Mutations in a nanobody modeled against BcsD

A methionine sits at the end of a helix in BcsD, a cellulose biosynthesis protein from Algiphilus, just where the chain turns into a loop that begins with glycine and alanine. The surface around it was the site considered here for a nanobody. All structures and outcomes were computed rather than measured, so every effect on binding is a prediction.

Target sequence: MNDATLKYLEGLPRDAAAASTLRALCGVLRDFGDSEQLRSLAYEAGRKLAEERPLGECADLAAFAEAADRSFRESGWGTLRAEADSEAVDFWHGAPPLAAWFGADHGEWCCGLFEGVLAEWLRQMGAGEMLAVRHVSEDGATDEVAVTLRYRFAHRTKLRVAQGSRA

Starting nanobody: QVQLQESGGGLVQAGGSLRLSCAASGTTIWLYTVGWYRQAPGKEREFVATINTDGITNYADSVKGRFTISRDNAKNTVYLQMNSLKPEDTAVYYCAVRFGSFSTRYYWGQGTQVTVSS

Residues were numbered sequentially along each chain, without an antibody numbering scheme. The starting nanobody could not be placed reliably on the target and served as the first working design.

W30→Y in CDR1 and F99→E in CDR3, made together, scored below the start. Neither molecule had a dependable pose, so contacts could not explain the difference. Both mutations were dropped.

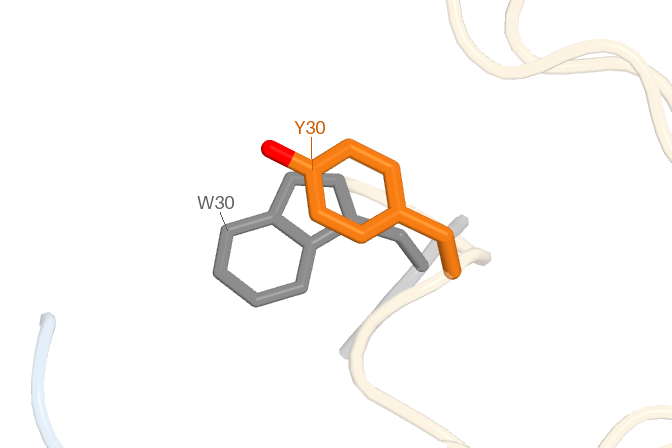
W30→Y with the old binder laid onto the new pose and no target residue near enough to draw; close-ups show old side chains gray, new ones orange and target residues blue. These views use one predicted model apiece and draw its polar contacts as dashes; the text counts only contacts that most of the models share.

T28→Y in CDR1 with F102→Y in CDR3 was strongly favored by the calculation. A defined pose emerged, with Y28 against target A84, D85 and S86, and Y102 against target Q124 and M125. The tyrosines may have anchored two separate patches, though their shares of the gain were unresolved. This became the working design.

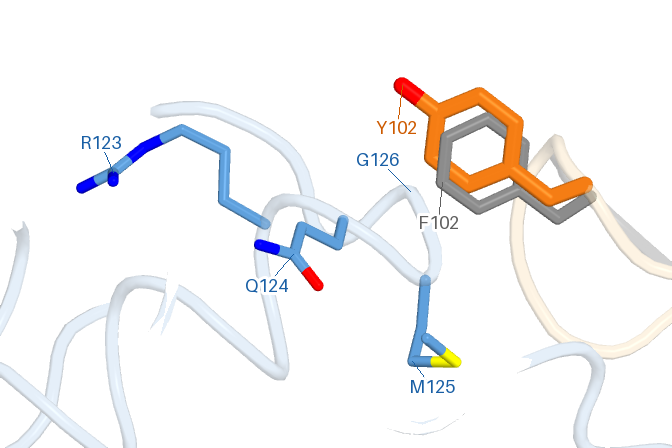
F102→Y beside target R123, Q124, M125 and G126.

G100→R in CDR3 scored far below the working design. Glycine had only grazed target M125 and G126; arginine lay against M125 and hydrogen-bonded to the Q124 backbone. However, binder S101 lost its backbone bond to M125, and binder Y102 left Q124 and M125. Accommodating the long, charged side chain probably displaced its neighbors.

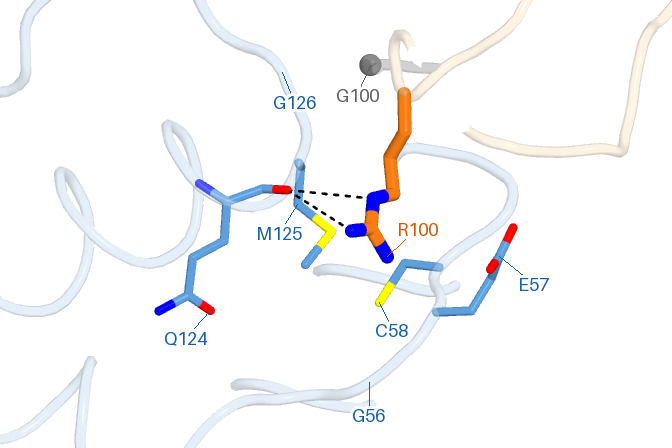
G100→R with target G56 to C58 and Q124 to G126.

The calculation disfavored the CDR3 pair F99→I and T104→N. F99 had covered target C58 through L61, F64 and M125, whereas isoleucine reached only A59. Asparagine kept none of threonine's hydrogen bonding to target E57. Either loss could have mattered, and neither mutation was kept.

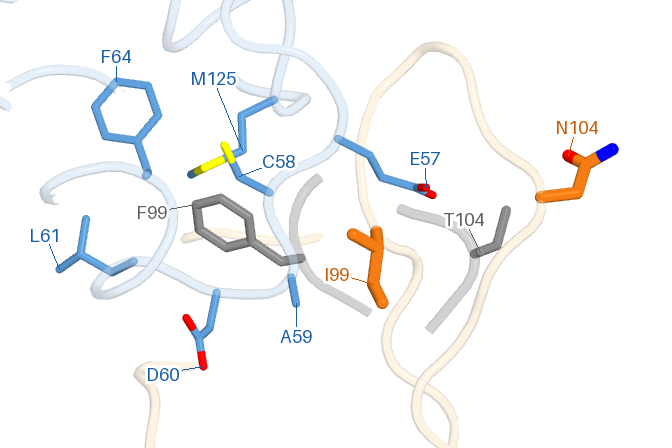
F99→I and T104→N with target E57 to L61, F64 and M125.

S103→L, in CDR3, scored below the working design. Serine had lightly touched target E57, C58 and A59, and leucine merely brushed E57. Binder S101 and Y102 also lost their hold on the target helix end, suggesting that the added bulk disturbed the loop without finding useful packing.

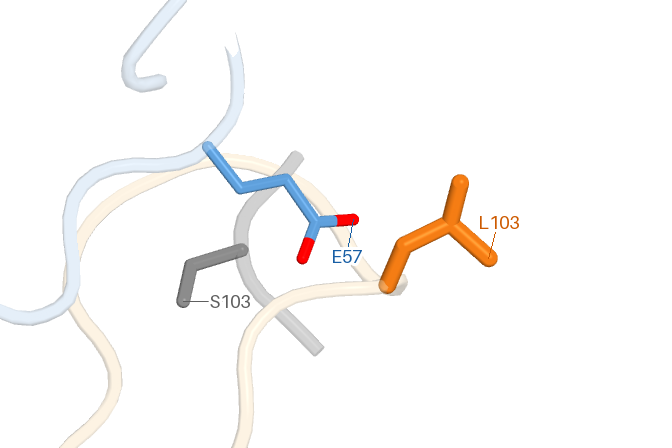
S103→L near target E57, with the old binder laid onto the new pose.

S101→E in CDR3 was favored and carried forward. Glutamate preserved the backbone hydrogen bond to target M125 and added contact with G126. Binder T104 settled against target E57, while binder Y102 lost target Q124. No salt bridge appeared, so better seating of the loop seemed a likelier cause than charge pairing.

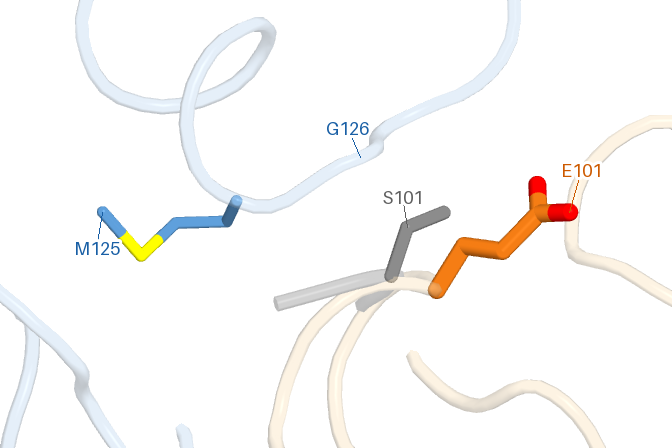
S101→E beside target M125 and G126.

A variant combining T53→K in CDR2 with S103→H fell far below the new working design. T53 had hydrogen-bonded to the target G128 backbone, and S103 by now bonded to target E57. With both small hydroxyl residues enlarged, no reliable pose remained, and the damage could not be assigned to either mutation.

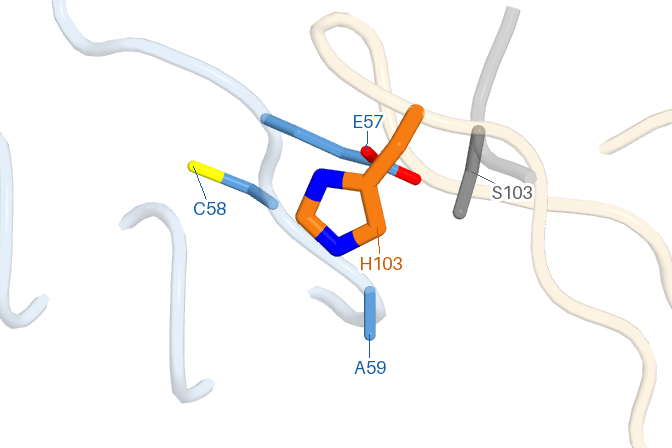
S103→H near target E57, C58 and A59, with the variant laid onto the earlier design's pose.

Y28→L was strongly disfavored. Tyrosine had rested on target A84, D85 and S86, and with leucine the nanobody could no longer be placed with confidence. A broad ring with a polar tip apparently suited this partly polar strand end better than a branched aliphatic group.

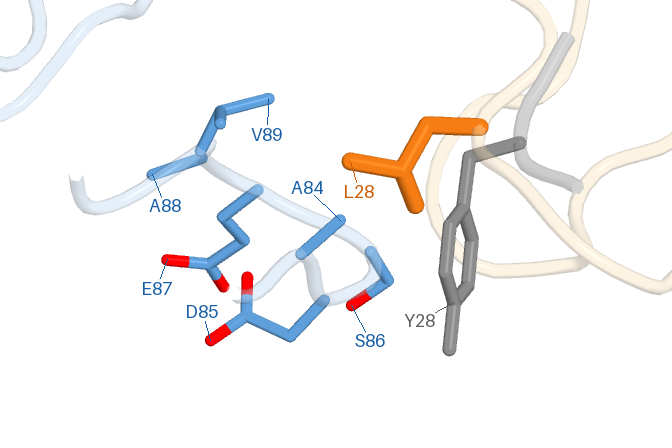
Y28→L alongside target A84 to V89.

With G100→S, the design scored lower. Serine made firmer contact with target M125 than glycine had, but binder Y102 lost its backbone bond to M125 and its contact with G126. Binder T104 also lost a hydrogen bond to target E57. The modest local gain seemed insufficient to offset these losses.

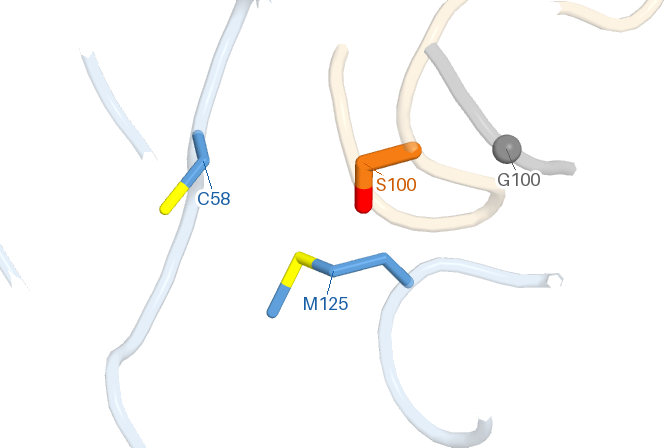
G100→S near target C58 and M125, with the old binder laid onto the new pose.

The reversion Y102→F was disfavored by the calculation. Phenylalanine still met target G126 but gave up tyrosine's packing and backbone hydrogen bond with M125. Only a hydroxyl had been removed, and the lost bond joined two backbones, so the hydroxyl probably helped indirectly by positioning the residue. Y102 stayed.

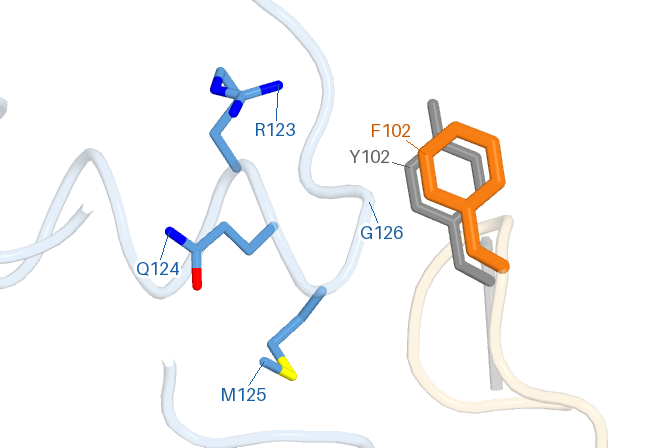
Y102→F beside target R123 to G126.

G100→L scored above the working design and replaced it. Where glycine had hardly reached the target, leucine lay among L122, M125, G126, A127 and F153. Binder T53 gained target L131, although binder F99 lost M125. Leucine appeared to fill a hydrophobic recess that charged arginine and small, polar serine had left unused.

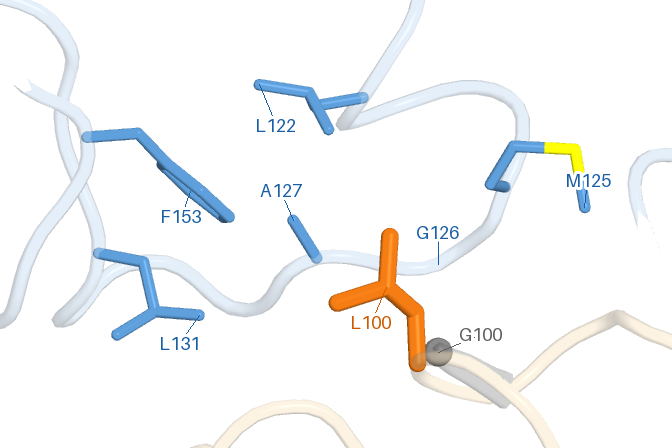
G100→L among target L122, M125, G126, A127, L131 and F153.

Together, T53→W and F99→V were heavily disfavored. Tryptophan extended beyond target L131 onto M125, G126, A127 and F153, while binder L100 lost L122 and G126, suggesting competition for the same recess. Valine kept target A59 and D60 but lacked phenylalanine's reach to L61 and F64. The two effects could not be separated.

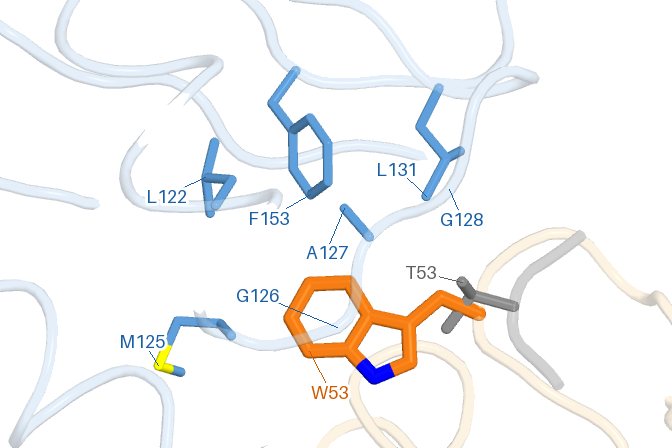
T53→W with target L122, M125 to G128, L131 and F153.

L100→I scored about level with the working design, and leucine was retained. Isoleucine held target M125, G126 and A127 but not L122 or F153, and binder T53 lost target L131. An aliphatic group of this size seemed to matter more than its exact contacts.

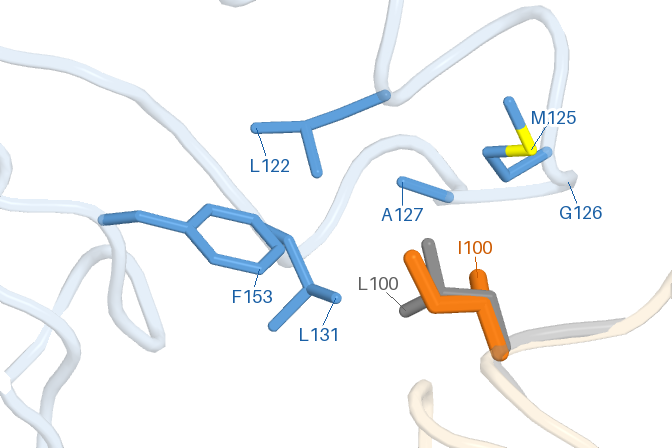
L100→I among target L122, M125 to A127, L131 and F153.

The calculation strongly disfavored W30→K. Tryptophan had spanned target S86 through V89, F153 and A154 while hydrogen-bonding to the D85 backbone. Lysine bonded to the backbones of D85 and S86 but lay only against S86 and A88, and binder L31 lost target F153. The added polar contact apparently could not replace the broad indole surface.

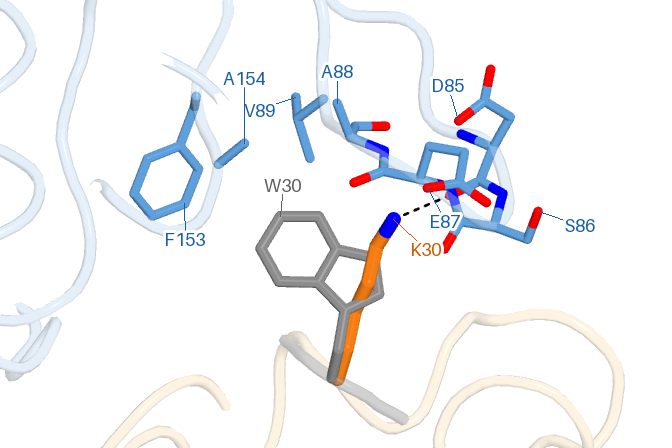
W30→K with target D85 to V89, F153 and A154.

Y28→S combined with L100→G scored far lower. Serine exchanged the ring's packing for a hydrogen bond to the target D85 backbone, and glycine vacated the recess. Binder Y102 also came away from target M125. Earlier single mutations suggested that both changes contributed.

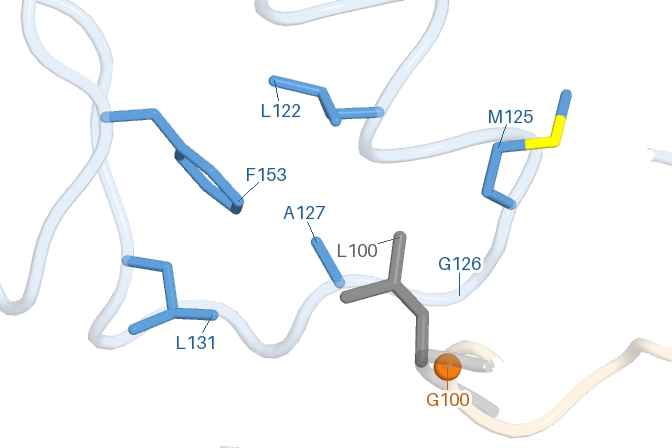
L100→G among target L122, M125 to A127, L131 and F153.

T53→S was neither clearly favored nor disfavored, so threonine stayed. Serine only skimmed target L131, where threonine had rested. Binder L31 and L100 lost target F153, and L100 also lost L122, while binder F99 regained target M125. The contacts did not explain why these losses cost so little.

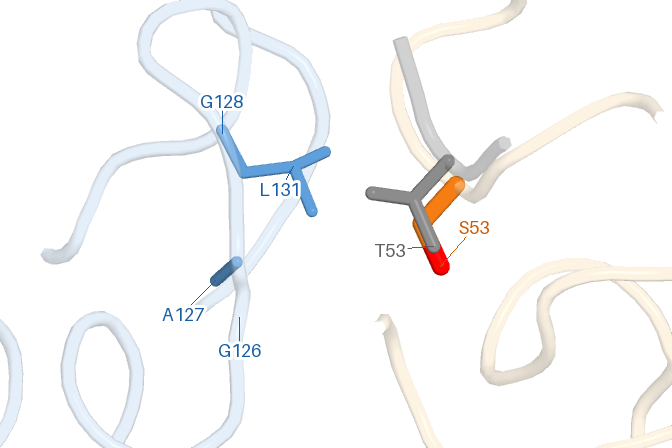
T53→S near target G126, A127, G128 and L131.

F99→R came out far below the working design. Phenylalanine had lain across target A59, D60, L61 and F64, whereas arginine left no trustworthy pose. Despite the acidic D60, this patch seemed to call for a nonpolar ring more than a complementary charge.

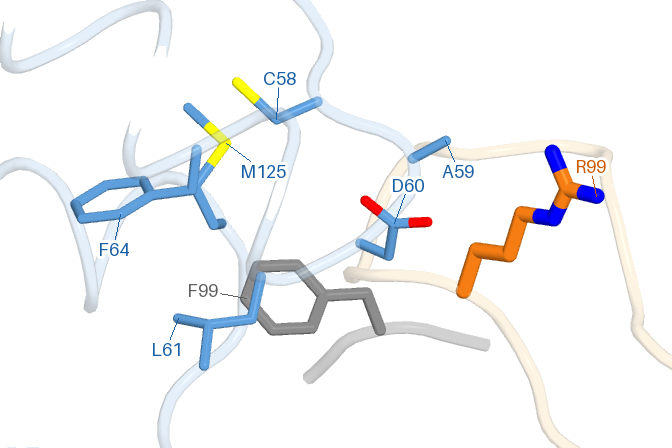
F99→R with target C58 to L61, F64 and M125.

Y32→R in CDR1, paired with L100→V, was strongly disfavored. Y32 had made only glancing contact with target D60, while L100 had filled the recess. The variant had no dependable pose, leaving it unclear whether the new charge, the lost ring or the shorter aliphatic side chain was responsible.

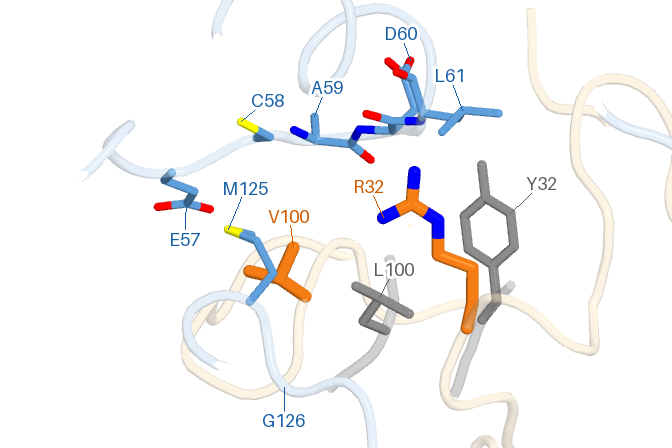
L100→V and Y32→R near target E57 to L61, M125 and G126, with the variant laid onto the earlier design's pose.

The best design overall carried T28→Y, G100→L, S101→E and F102→Y. It scored far above the start and had a confidently predicted interface.

Final sequence: QVQLQESGGGLVQAGGSLRLSCAASGTYIWLYTVGWYRQAPGKEREFVATINTDGITNYADSVKGRFTISRDNAKNTVYLQMNSLKPEDTAVYYCAVRFLEYSTRYYWGQGTQVTVSS

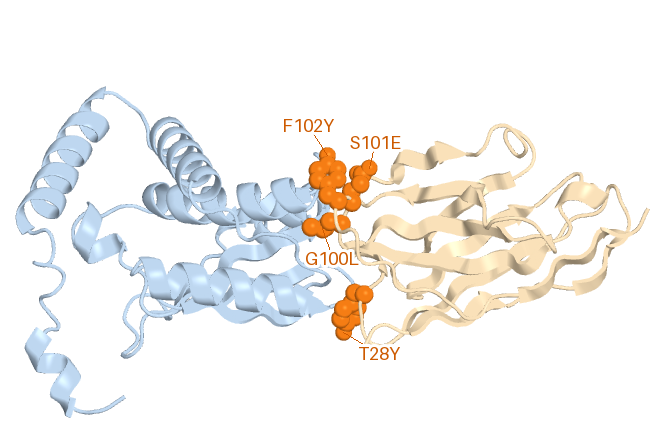
The whole final complex, with the target pale blue, the binder pale orange and side chains that differ from the start as orange spheres.

In CDR1, the predictions favored broad aromatic side chains: Y28 over target A84 to S86, and W30 reaching from the D85 backbone to F153 and A154. In CDR3, they favored F99 against target L61 and F64, leucine or isoleucine at position 100 beside target M125, and E101 and Y102 with their backbones bonded to that methionine's backbone.

Polar contacts bordered this modeled core. Binder S103, T104 and R105 hydrogen-bonded to target E57, binder Y107 to target D60, and binder D54 to the target E129 and M130 backbones, although D54, R105 and Y107 were never varied. The predictions favored keeping small hydroxyl residues at binder positions 53 and 103. They argued against removing the rings at 28, 30 or 99, dropping the hydroxyl at 102, or placing a tiny, polar or charged residue at 100.